# A helical minibinder on the surface of a cupin

The target is a quercetin dioxygenase-like cupin family protein from Actinomycetes. The surface covered by the binder combines exposed loops, a largely nonpolar helical patch, and a strand leading into the C-terminal tail.

Target sequence: MDTTVITNATADAFAMPNTRAVPVATGADTGDGWEALELTLQPGAASPPHTLSADKVFYLADGVLEVEVDGATHTLGAGDVARIPAGIVHRYRNASDASARLLVLVTGATQVSFLRGMGRLGQAGQPEPGAVAEHAAAHGVRIMTPAG

Starting design, an 83-residue minibinder: MKELFEEIVEIFKRAGHKSENVDKANQGFMFILWYYENNLNGAKEAGKKEEFDKKMRERLEKFVKSIKDEELRKKLEEIIRRH

Computed backbone of the complex, before any changes:
Amino acid sequence: MDTTVITNATADAFAMPNTRAVPVATGADTGDGWEALELTLQPGAASPPHTLSADKVFYLADGVLEVEVDGATHTLGAGDVARIPAGIVHRYRNASDASARLLVLVTGATQVSFLRGMGRLGQAGQPEPGAVAEHAAAHGVRIMTPAG
Amino acid sequence: MKELFEEIVEIFKRAGHKSENVDKANQGFMFILWYYENNLNGAKEAGKKEEFDKKMRERLEKFVKSIKDEELRKKLEEIIRRH
Repeated sequence: MDTTVITNATADAFAMPNTRAVPVATGADTGDGWEALELTLQPGAASPPHTLSADKVFYLADGVLEVEVDGATHTLGAGDVARIPAGIVHRYRNASDASARLLVLVTGATQVSFLRGMGRLGQAGQPEPGAVAEHAAAHGVRIMTPAG
Repeated sequence: MKELFEEIVEIFKRAGHKSENVDKANQGFMFILWYYENNLNGAKEAGKKEEFDKKMRERLEKFVKSIKDEELRKKLEEIIRRH
């Protein structure tokens, strides 16, 4: 991994609905070992419930964030961490009225490209019925129905 | 729109993941719901909620027409007609 500094002026940011994503480290940077992203979540920003084939860590840098892990809801404040093993159903939601900043660390090399694709699918109009499932599966992701 | 989405979520909860086609439909629907929930506040703030809801309903109708599991498709079409 090469030495580099990333600032707001040099960030390679991309958009997802209600969310700005900044790749901090990609698989290309780490020899496909791990990735990191910073997500800036506006009020109401949320993920669907989903699983990864990779391990994930959430570190909340700023704000307040609801995180559901394995059916249980936790409220994170700045400095709090959630560790989410592969296969565990989880989601996040910014239920507050202020932005939140979330650092996401994952093993492997699939999640930056996964999130870019989710952003593109959101912009492209109506995807084919299997397109979302195929994109998710190609990146080790499965989107779930909410727990009852 | 919220009530419509909630009723469809209940259909998918009951269907489980009984086949590949049902599972693909669930993931596609959850994407539409995700897109709606994340963009709803922006539409309200721009004074465009009615326009946004109309567009999202059209996307949902088009998606449902493309579902390959016939039983699921017909059930979802019926729910949409009631709303």

The binder initially lays its second helix across this surface. Its Trp34 and Asn38 meet the target loops around Pro17 and Ala46, its Phe31 covers target Met118, Leu121 and Val132, and its Asp23 pairs with target Arg142. The first helix reaches the target's tail, and the third rests along target Gly125 to Pro129.

All structures here, and all gains and losses, are computed estimates rather than measurements. Each mutant is made from, and compared with, the working design, the best so far. Substitutions are always in the binder and carry forward only when adopted.

## 1. Gly28Ile + Arg59His

Against the target, the Gly28Ile + Arg59His form is predicted to perform far worse than the working design. In the second helix, Gly28 only grazes target Val132; in the third, Arg59 rests on target Gly125. The mutant cannot be placed reliably. Isoleucine may crowd a close approach, or histidine may lack arginine's reach.

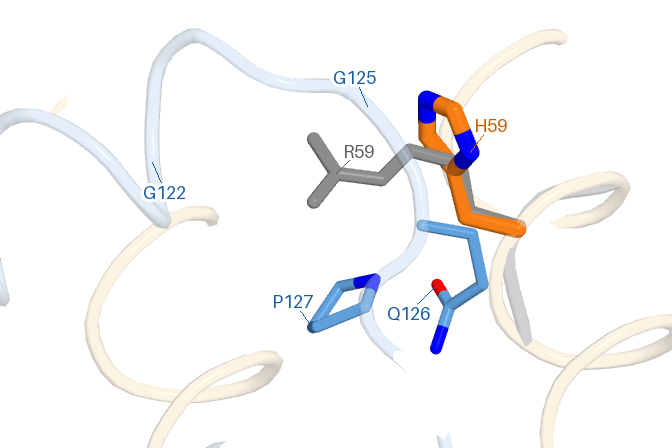
Arg59His near target Gly122, Gly125 and Gln126, with the mutant laid onto the earlier pose, the old side chain gray, the new one orange and target residues blue. The close-ups each come from a single predicted structure, whose polar contacts are dashed; the text counts only contacts that most of the models share.

## 2. Asn26Tyr

Modelling Asn26Tyr suggests much poorer binding. Asn26, in the second helix, hydrogen-bonds to target Thr145, whereas the tyrosine mutant has no dependable binding geometry. A large, rigid ring probably fits badly beside the target's tail.

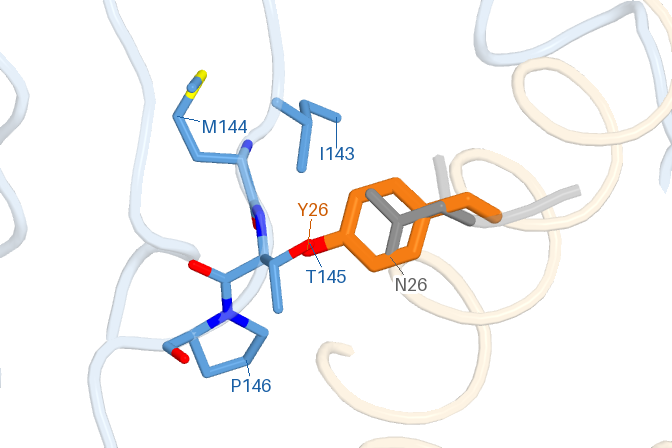
Asn26Tyr beside target Ile143 to Pro146.

## 3. Ser19Pro + Asn39Met

The Ser19Pro + Asn39Met change is predicted to help binding, and both substitutions are adopted. Loop position 19 makes no lasting target contact with either residue, though proline may stiffen the loop. In the second helix, Met39 lies against target Pro17, which asparagine only brushed; a flexible nonpolar chain suits that ring. Neither substitution can be credited alone.

Elsewhere, binder His17 gains contact with target Met144 and binder Met30 with target Thr145. Hydrogen bonds from binder His17 to target Arg142 and binder Asn26 to target Thr145 disappear, as does binder Lys13's contact with that threonine.

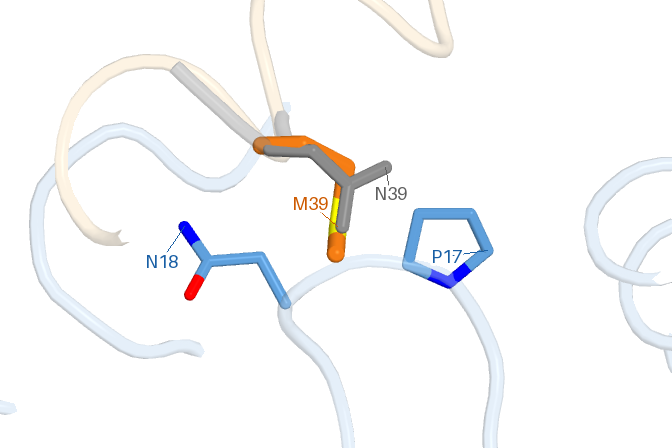
Asn39Met beside target Pro17 and Asn18.

## 4. Gly42Pro

If Gly42Pro is introduced, the predicted verdict for binding is improvement, and the mutant becomes the working design. Gly42, toward the end of the second helix, has no persistent target contact, while proline sits against target Asn18. Its ring plausibly helps by adding contact surface and restraining the backbone.

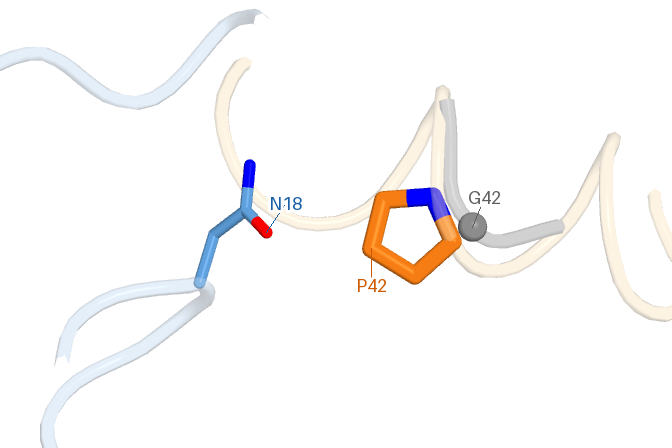
Gly42Pro beside target Asn18.

## 5. Asn26Ser + Lys75Arg

With Asn26Ser + Lys75Arg, computed binding deteriorates sharply. Serine loses asparagine's faint contact with target Thr145, and position 75, in the fourth helix, has no regular target partner before or after. The binder shifts: its Phe5 replaces His17 against target Met144, its Lys13 leaves target Pro146, and its Lys24 loses a salt bridge to target Glu134. The contacts do not reveal why such modest substitutions move it.

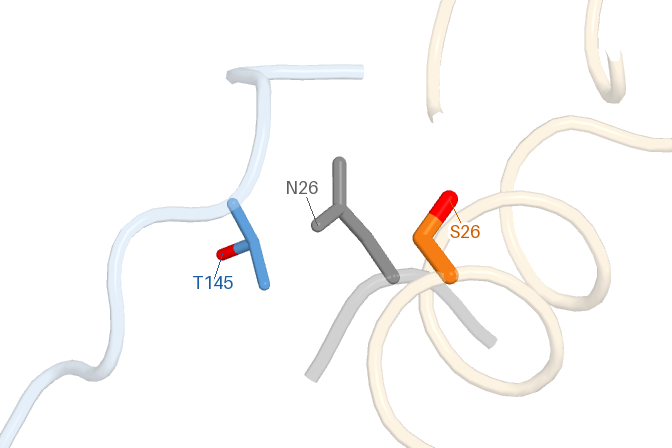
Asn26Ser beside target Thr145.

## 6. Lys13Val + Lys24Met

For Lys13Val + Lys24Met, predicted affinity shows a steep decline. In the first helix, Lys13 reaches target Pro146 and Gly148, but the shorter valine scarcely meets Pro146. In the second, Met24 preserves lysine's packing on target Gly130 and Ala133 but cannot form its salt bridge to Glu134. Binder His17 also leaves target Met144. Lost reach and lost charge pairing could both contribute.

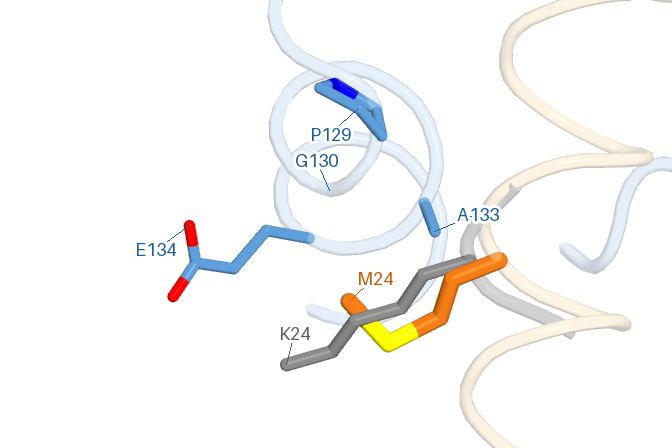
Lys24Met near target Gly130, Ala133 and Glu134.

## 7. His17Asn + Pro42Gly

The His17Asn + Pro42Gly form is predicted to perform worse than the working design. In the binder's loop, Asn17 gives up histidine's contact with target Met144. Gly42 gives up target Asn18, and binder Asn41 loses its hydrogen bond to the target Pro43 backbone. Reversing the favorable Gly42Pro may explain the decline, leaving histidine's share uncertain.

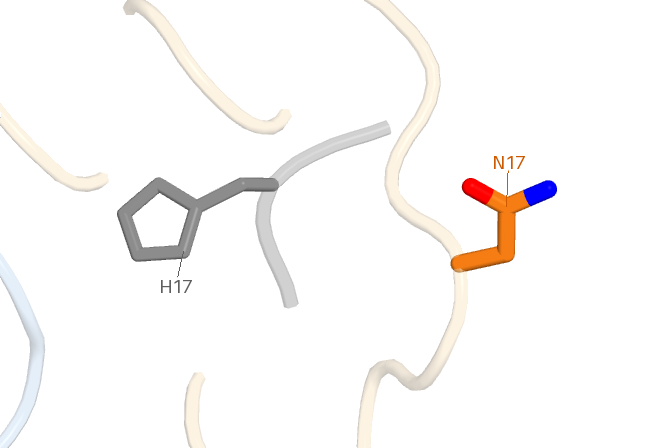
His17Asn with the old binder laid onto the new pose and no target residue close enough to draw.

## 8. Asn21Val + Asn26Ser

Modelling Asn21Val + Asn26Ser suggests better binding, and both enter the working design. Position 21, in the second helix, makes no sustained target contact either way, while Ser26 now nestles against target Thr145. Binder Phe12 gains target Pro146, and binder His17 moves from target Met144 to Ala147, hydrogen-bonding to its backbone. Binder Lys24 loses target Gly130, and binder Gln27 loses its hydrogen bond to the target Ile143 backbone.

Asn26Ser also appeared in mutant 5, so serine is no guarantee of improvement. Valine may act indirectly, by altering how the binder presents itself to the tail.

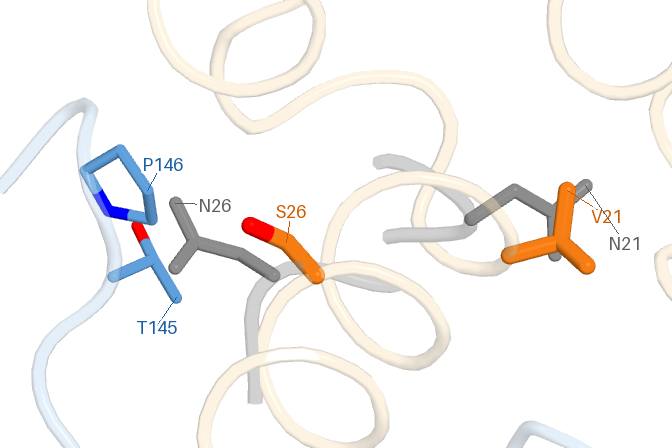
Asn21Val and Asn26Ser, with target Thr145 and Pro146.

## 9. Asn38Pro + Arg59Phe

The Asn38Pro + Arg59Phe change is predicted to hurt binding severely. Asn38 touches target Pro17 and hydrogen-bonds to target Asn18 and the Ala46 backbone; Arg59 now hydrogen-bonds to the target Gly122 backbone. No credible complex emerges for the mutant. Neither new side chain can donate a hydrogen bond, and proline may also distort the second helix.

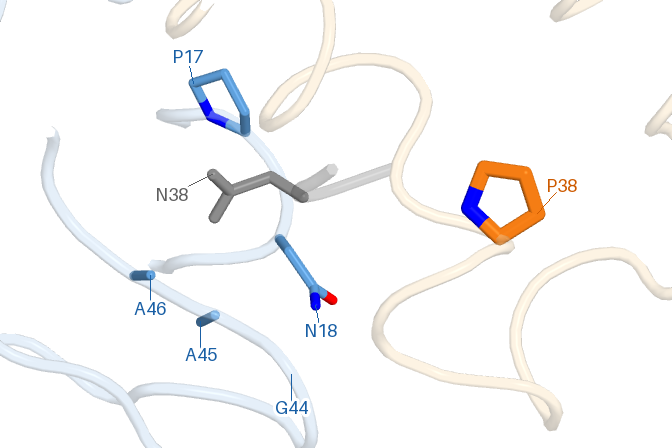
Asn38Pro near target Pro17, Asn18 and Ala46, with the mutant laid onto the earlier pose.

## 10. Gly16Tyr

If Gly16Tyr is introduced, the computed verdict for binding is severe impairment. Gly16, in the loop after the first helix, skims target Ala147; tyrosine finds no stable partner. Binder His17 loses its hold on Ala147, and binder Phe12 leaves target Pro146. New contacts from binder Lys13, Gln27 and Met30 do not compensate. Glycine's small size or backbone freedom probably lets this loop fit the tail.

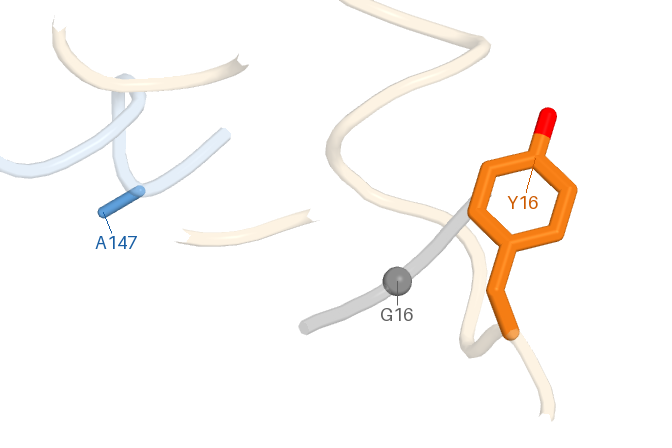
Gly16Tyr near target Ala147.

## 11. Gly28Gln + Phe63Asp

With Gly28Gln + Phe63Asp, predicted binding falls far below that of the working design. The backbone of Gly28 hydrogen-bonds to target Gln126, but glutamine merely skirts target Pro127 to Gly130. In the third helix, Phe63 covers target Gln126 and Pro129, both abandoned by aspartate, a poor substitute for an aromatic face. The salt bridge from binder Asp23 to target Arg142 also breaks, and a new one from binder Glu37 to target Arg91 brings no rescue.

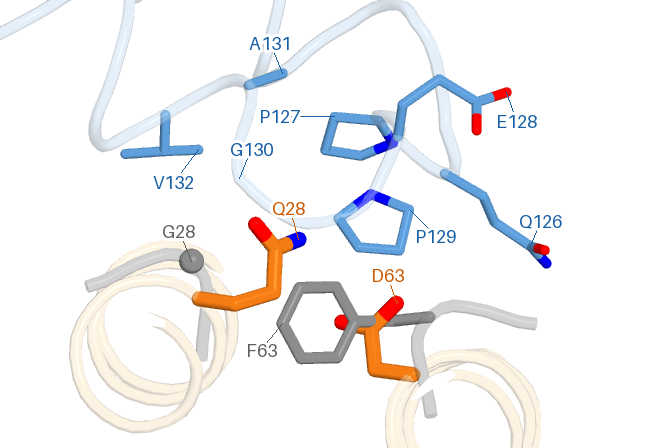
Gly28Gln and Phe63Asp beside target Gln126 to Val132.

## 12. Phe12Ala + Asn38Leu

For Phe12Ala + Asn38Leu, expected affinity declines greatly. Alanine removes the first-helix ring that rests on target Pro146. Leucine approximates asparagine's size but cannot reproduce its side-chain hydrogen bonding at the target's loops. The mutant's placement is too uncertain to show which loss matters more.

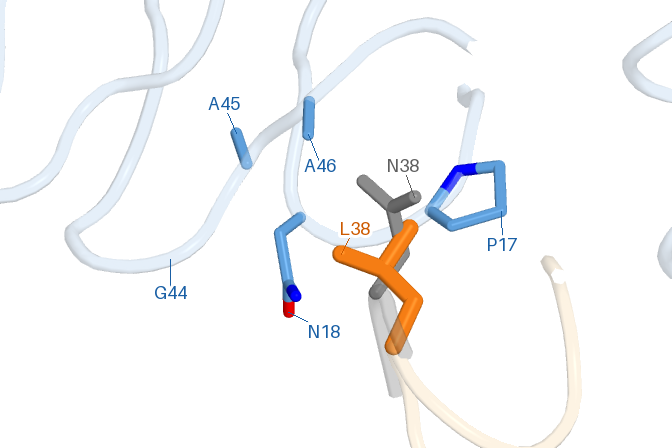
Asn38Leu near target Pro17, Asn18 and Ala46.

## 13. Phe31Ser + Tyr35Arg

The Phe31Ser + Tyr35Arg form is predicted to perform far worse against the target. Midway along the second helix, Phe31 spans target Met118, Leu121, Gly122, Gln126 and Val132; serine keeps only Val132. Arg35 trades tyrosine's packing on target Pro17 and Gly122 for a hydrogen bond to the Gly122 backbone. Binder His17 also releases the tail. Although binder Glu37 and Arg59 gain polar contacts, these apparently cannot replace aromatic coverage of a nonpolar patch.

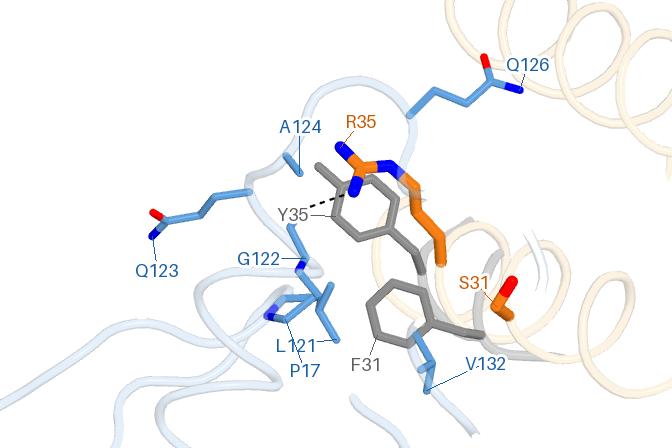
Phe31Ser and Tyr35Arg near target Pro17, Leu121, Gly122 and Val132.

## 14. His17Thr + Met39Phe

Modelling His17Thr + Met39Phe suggests much weaker binding. Binder His17 lies against target Ala147 and Gly148 and hydrogen-bonds to their backbone, while Met39 covers target Pro17 and Asn18. The mutant yields no trustworthy arrangement. Threonine may be too short for the tail, or phenylalanine too rigid for methionine's place.

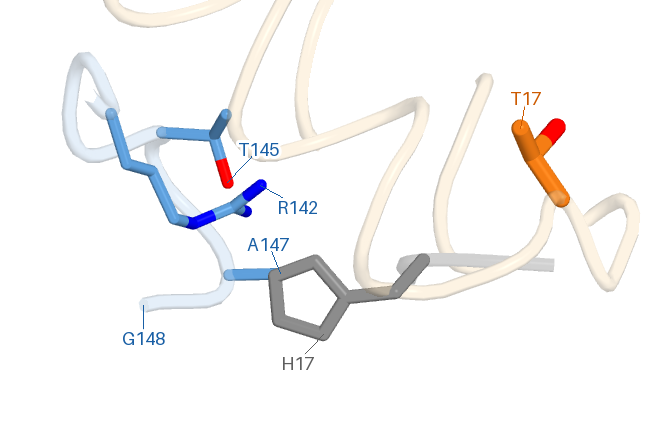
His17Thr near target Ala147 and Gly148, with the mutant laid onto the earlier pose.

## 15. Asp23Leu + Gly28Phe

The Asp23Leu + Gly28Phe change is expected to hurt binding greatly. Leucine removes the second-helix charge that pairs with target Arg142, and phenylalanine adds bulk where the binder's backbone meets target Gln126. The resulting complex is unresolved. Every replacement of Gly28 has fared badly, suggesting limited room, although each came with another substitution.

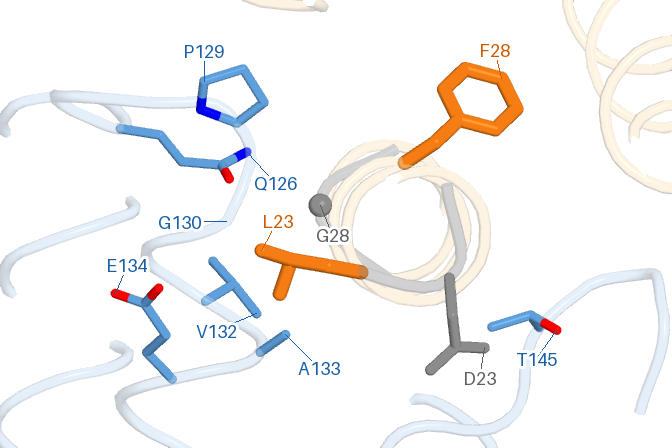
Asp23Leu and Gly28Phe near target Gln126, Val132 and Ala133, with the mutant laid onto the earlier pose.

## 16. Ser26Arg + Gln27Lys

If Ser26Arg + Gln27Lys is introduced, the predicted verdict for binding is a large impairment. Arg26 leaves serine's partner, target Thr145, to touch Ala147 and hydrogen-bond to the Pro146 backbone. Lys27 keeps target Ala133 but exchanges Thr145 for Gly130. Binder Val9 and His17 lose packing against the tail. Arginine, like tyrosine earlier, may be too large at position 26, and added positive charge near target Arg142 could also be unfavorable.

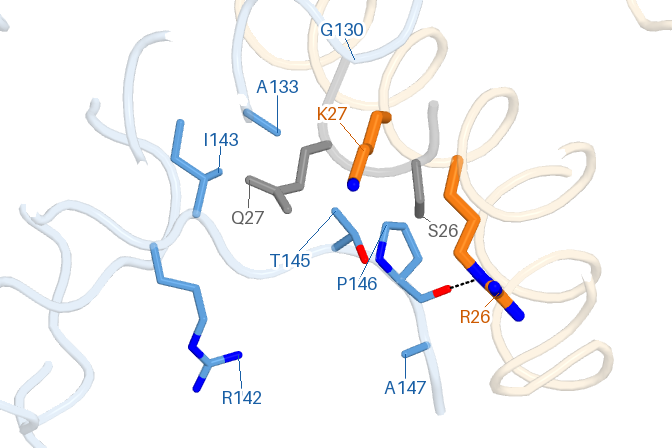
Ser26Arg and Gln27Lys near target Ala133, Arg142 and Thr145 to Ala147.

## 17. Phe31Asn + Tyr35Asn

With Phe31Asn + Tyr35Asn, computed binding deteriorates drastically. The rings covering the target's helical patch and Pro17 give way to short amides, and no convincing docking remains. As in mutant 13, polar replacements seem ill suited to this surface, though the two positions are never tested separately.

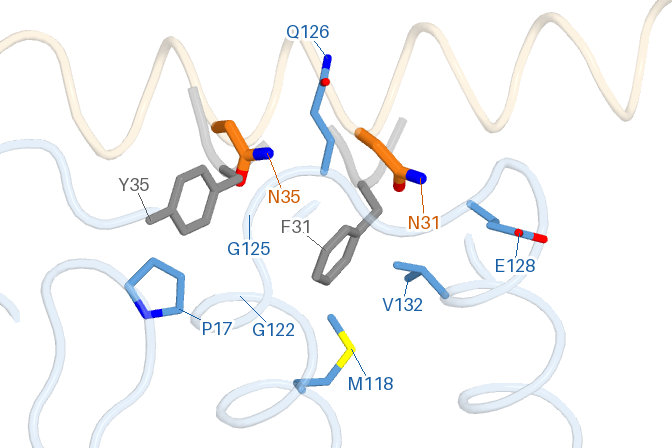
Phe31Asn and Tyr35Asn near target Pro17, Met118, Gly122 and Val132.

## 18. Pro42Asp + Phe63Tyr

For Pro42Asp + Phe63Tyr, predicted affinity declines from that of the working design. Asp42 replaces packing on target Asn18 with a hydrogen bond. Tyr63 retains target Gln126 and Pro129 and adds a hydrogen bond to the Pro129 backbone. However, binder Gly28 loses its bond to target Gln126, binder Tyr35 leaves target Gly122, and binder Met39 leaves target Asn18. The new hydrogen bonds apparently do not offset the disturbed fit.

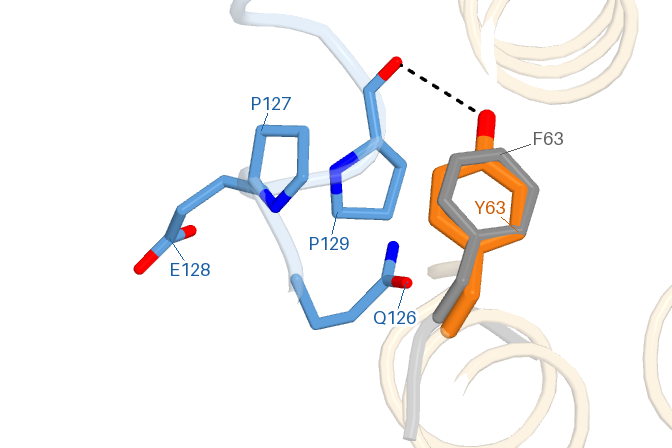
Phe63Tyr beside target Gln126 to Pro129.

## The resulting design

Mutant 8 is the best overall, carrying Ser19Pro + Asn21Val + Asn26Ser + Asn39Met + Gly42Pro. It is predicted to bind far better than the starting design, and its interface is modelled with confidence.

Final sequence: MKELFEEIVEIFKRAGHKPEVVDKASQGFMFILWYYENMLNPAKEAGKKEEFDKKMRERLEKFVKSIKDEELRKKLEEIIRRH

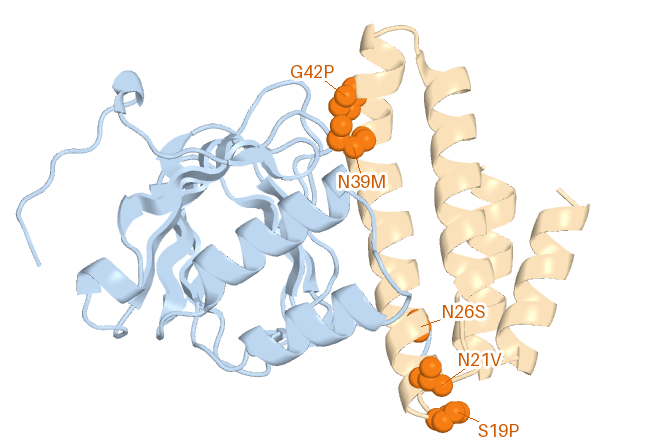
The final complex, with the target pale blue, the binder pale orange and side chains that differ from the start as orange spheres.

## What this target wants from a binder

The predictions favor an aromatic center on the binder's second helix: Phe31 over the target's helical patch, Tyr35 against target Pro17 and Gly122, and Trp34, never varied, against target Pro17, Ser47, Pro48 and Met118. Nearby, they favor hydrogen-bonding Asn38, flexible nonpolar Met39 and Pro42, the only gain traced to a single substitution.

Along the target's tail, the preferred binder has glycine at 16, histidine at 17 to bond with the exposed backbone, a small residue at 26, and Phe12 and Lys13 against target Pro146. Binder Asp23 and Lys24 complement target Arg142 and Glu134. Beside target Gly122 to Pro129, the binder keeps a compact Gly28, a long hydrogen-bond donor in Arg59 and an aromatic Phe63. Binder Pro19 and Val21 accompany gains without steadily touching the target.

Most of these preferences rest on paired substitutions and remain inferences. The predictions argue against bulk at binder positions 16, 26 and 28, against removing the complementary charges, and against trading close nonpolar packing for extra polar contacts.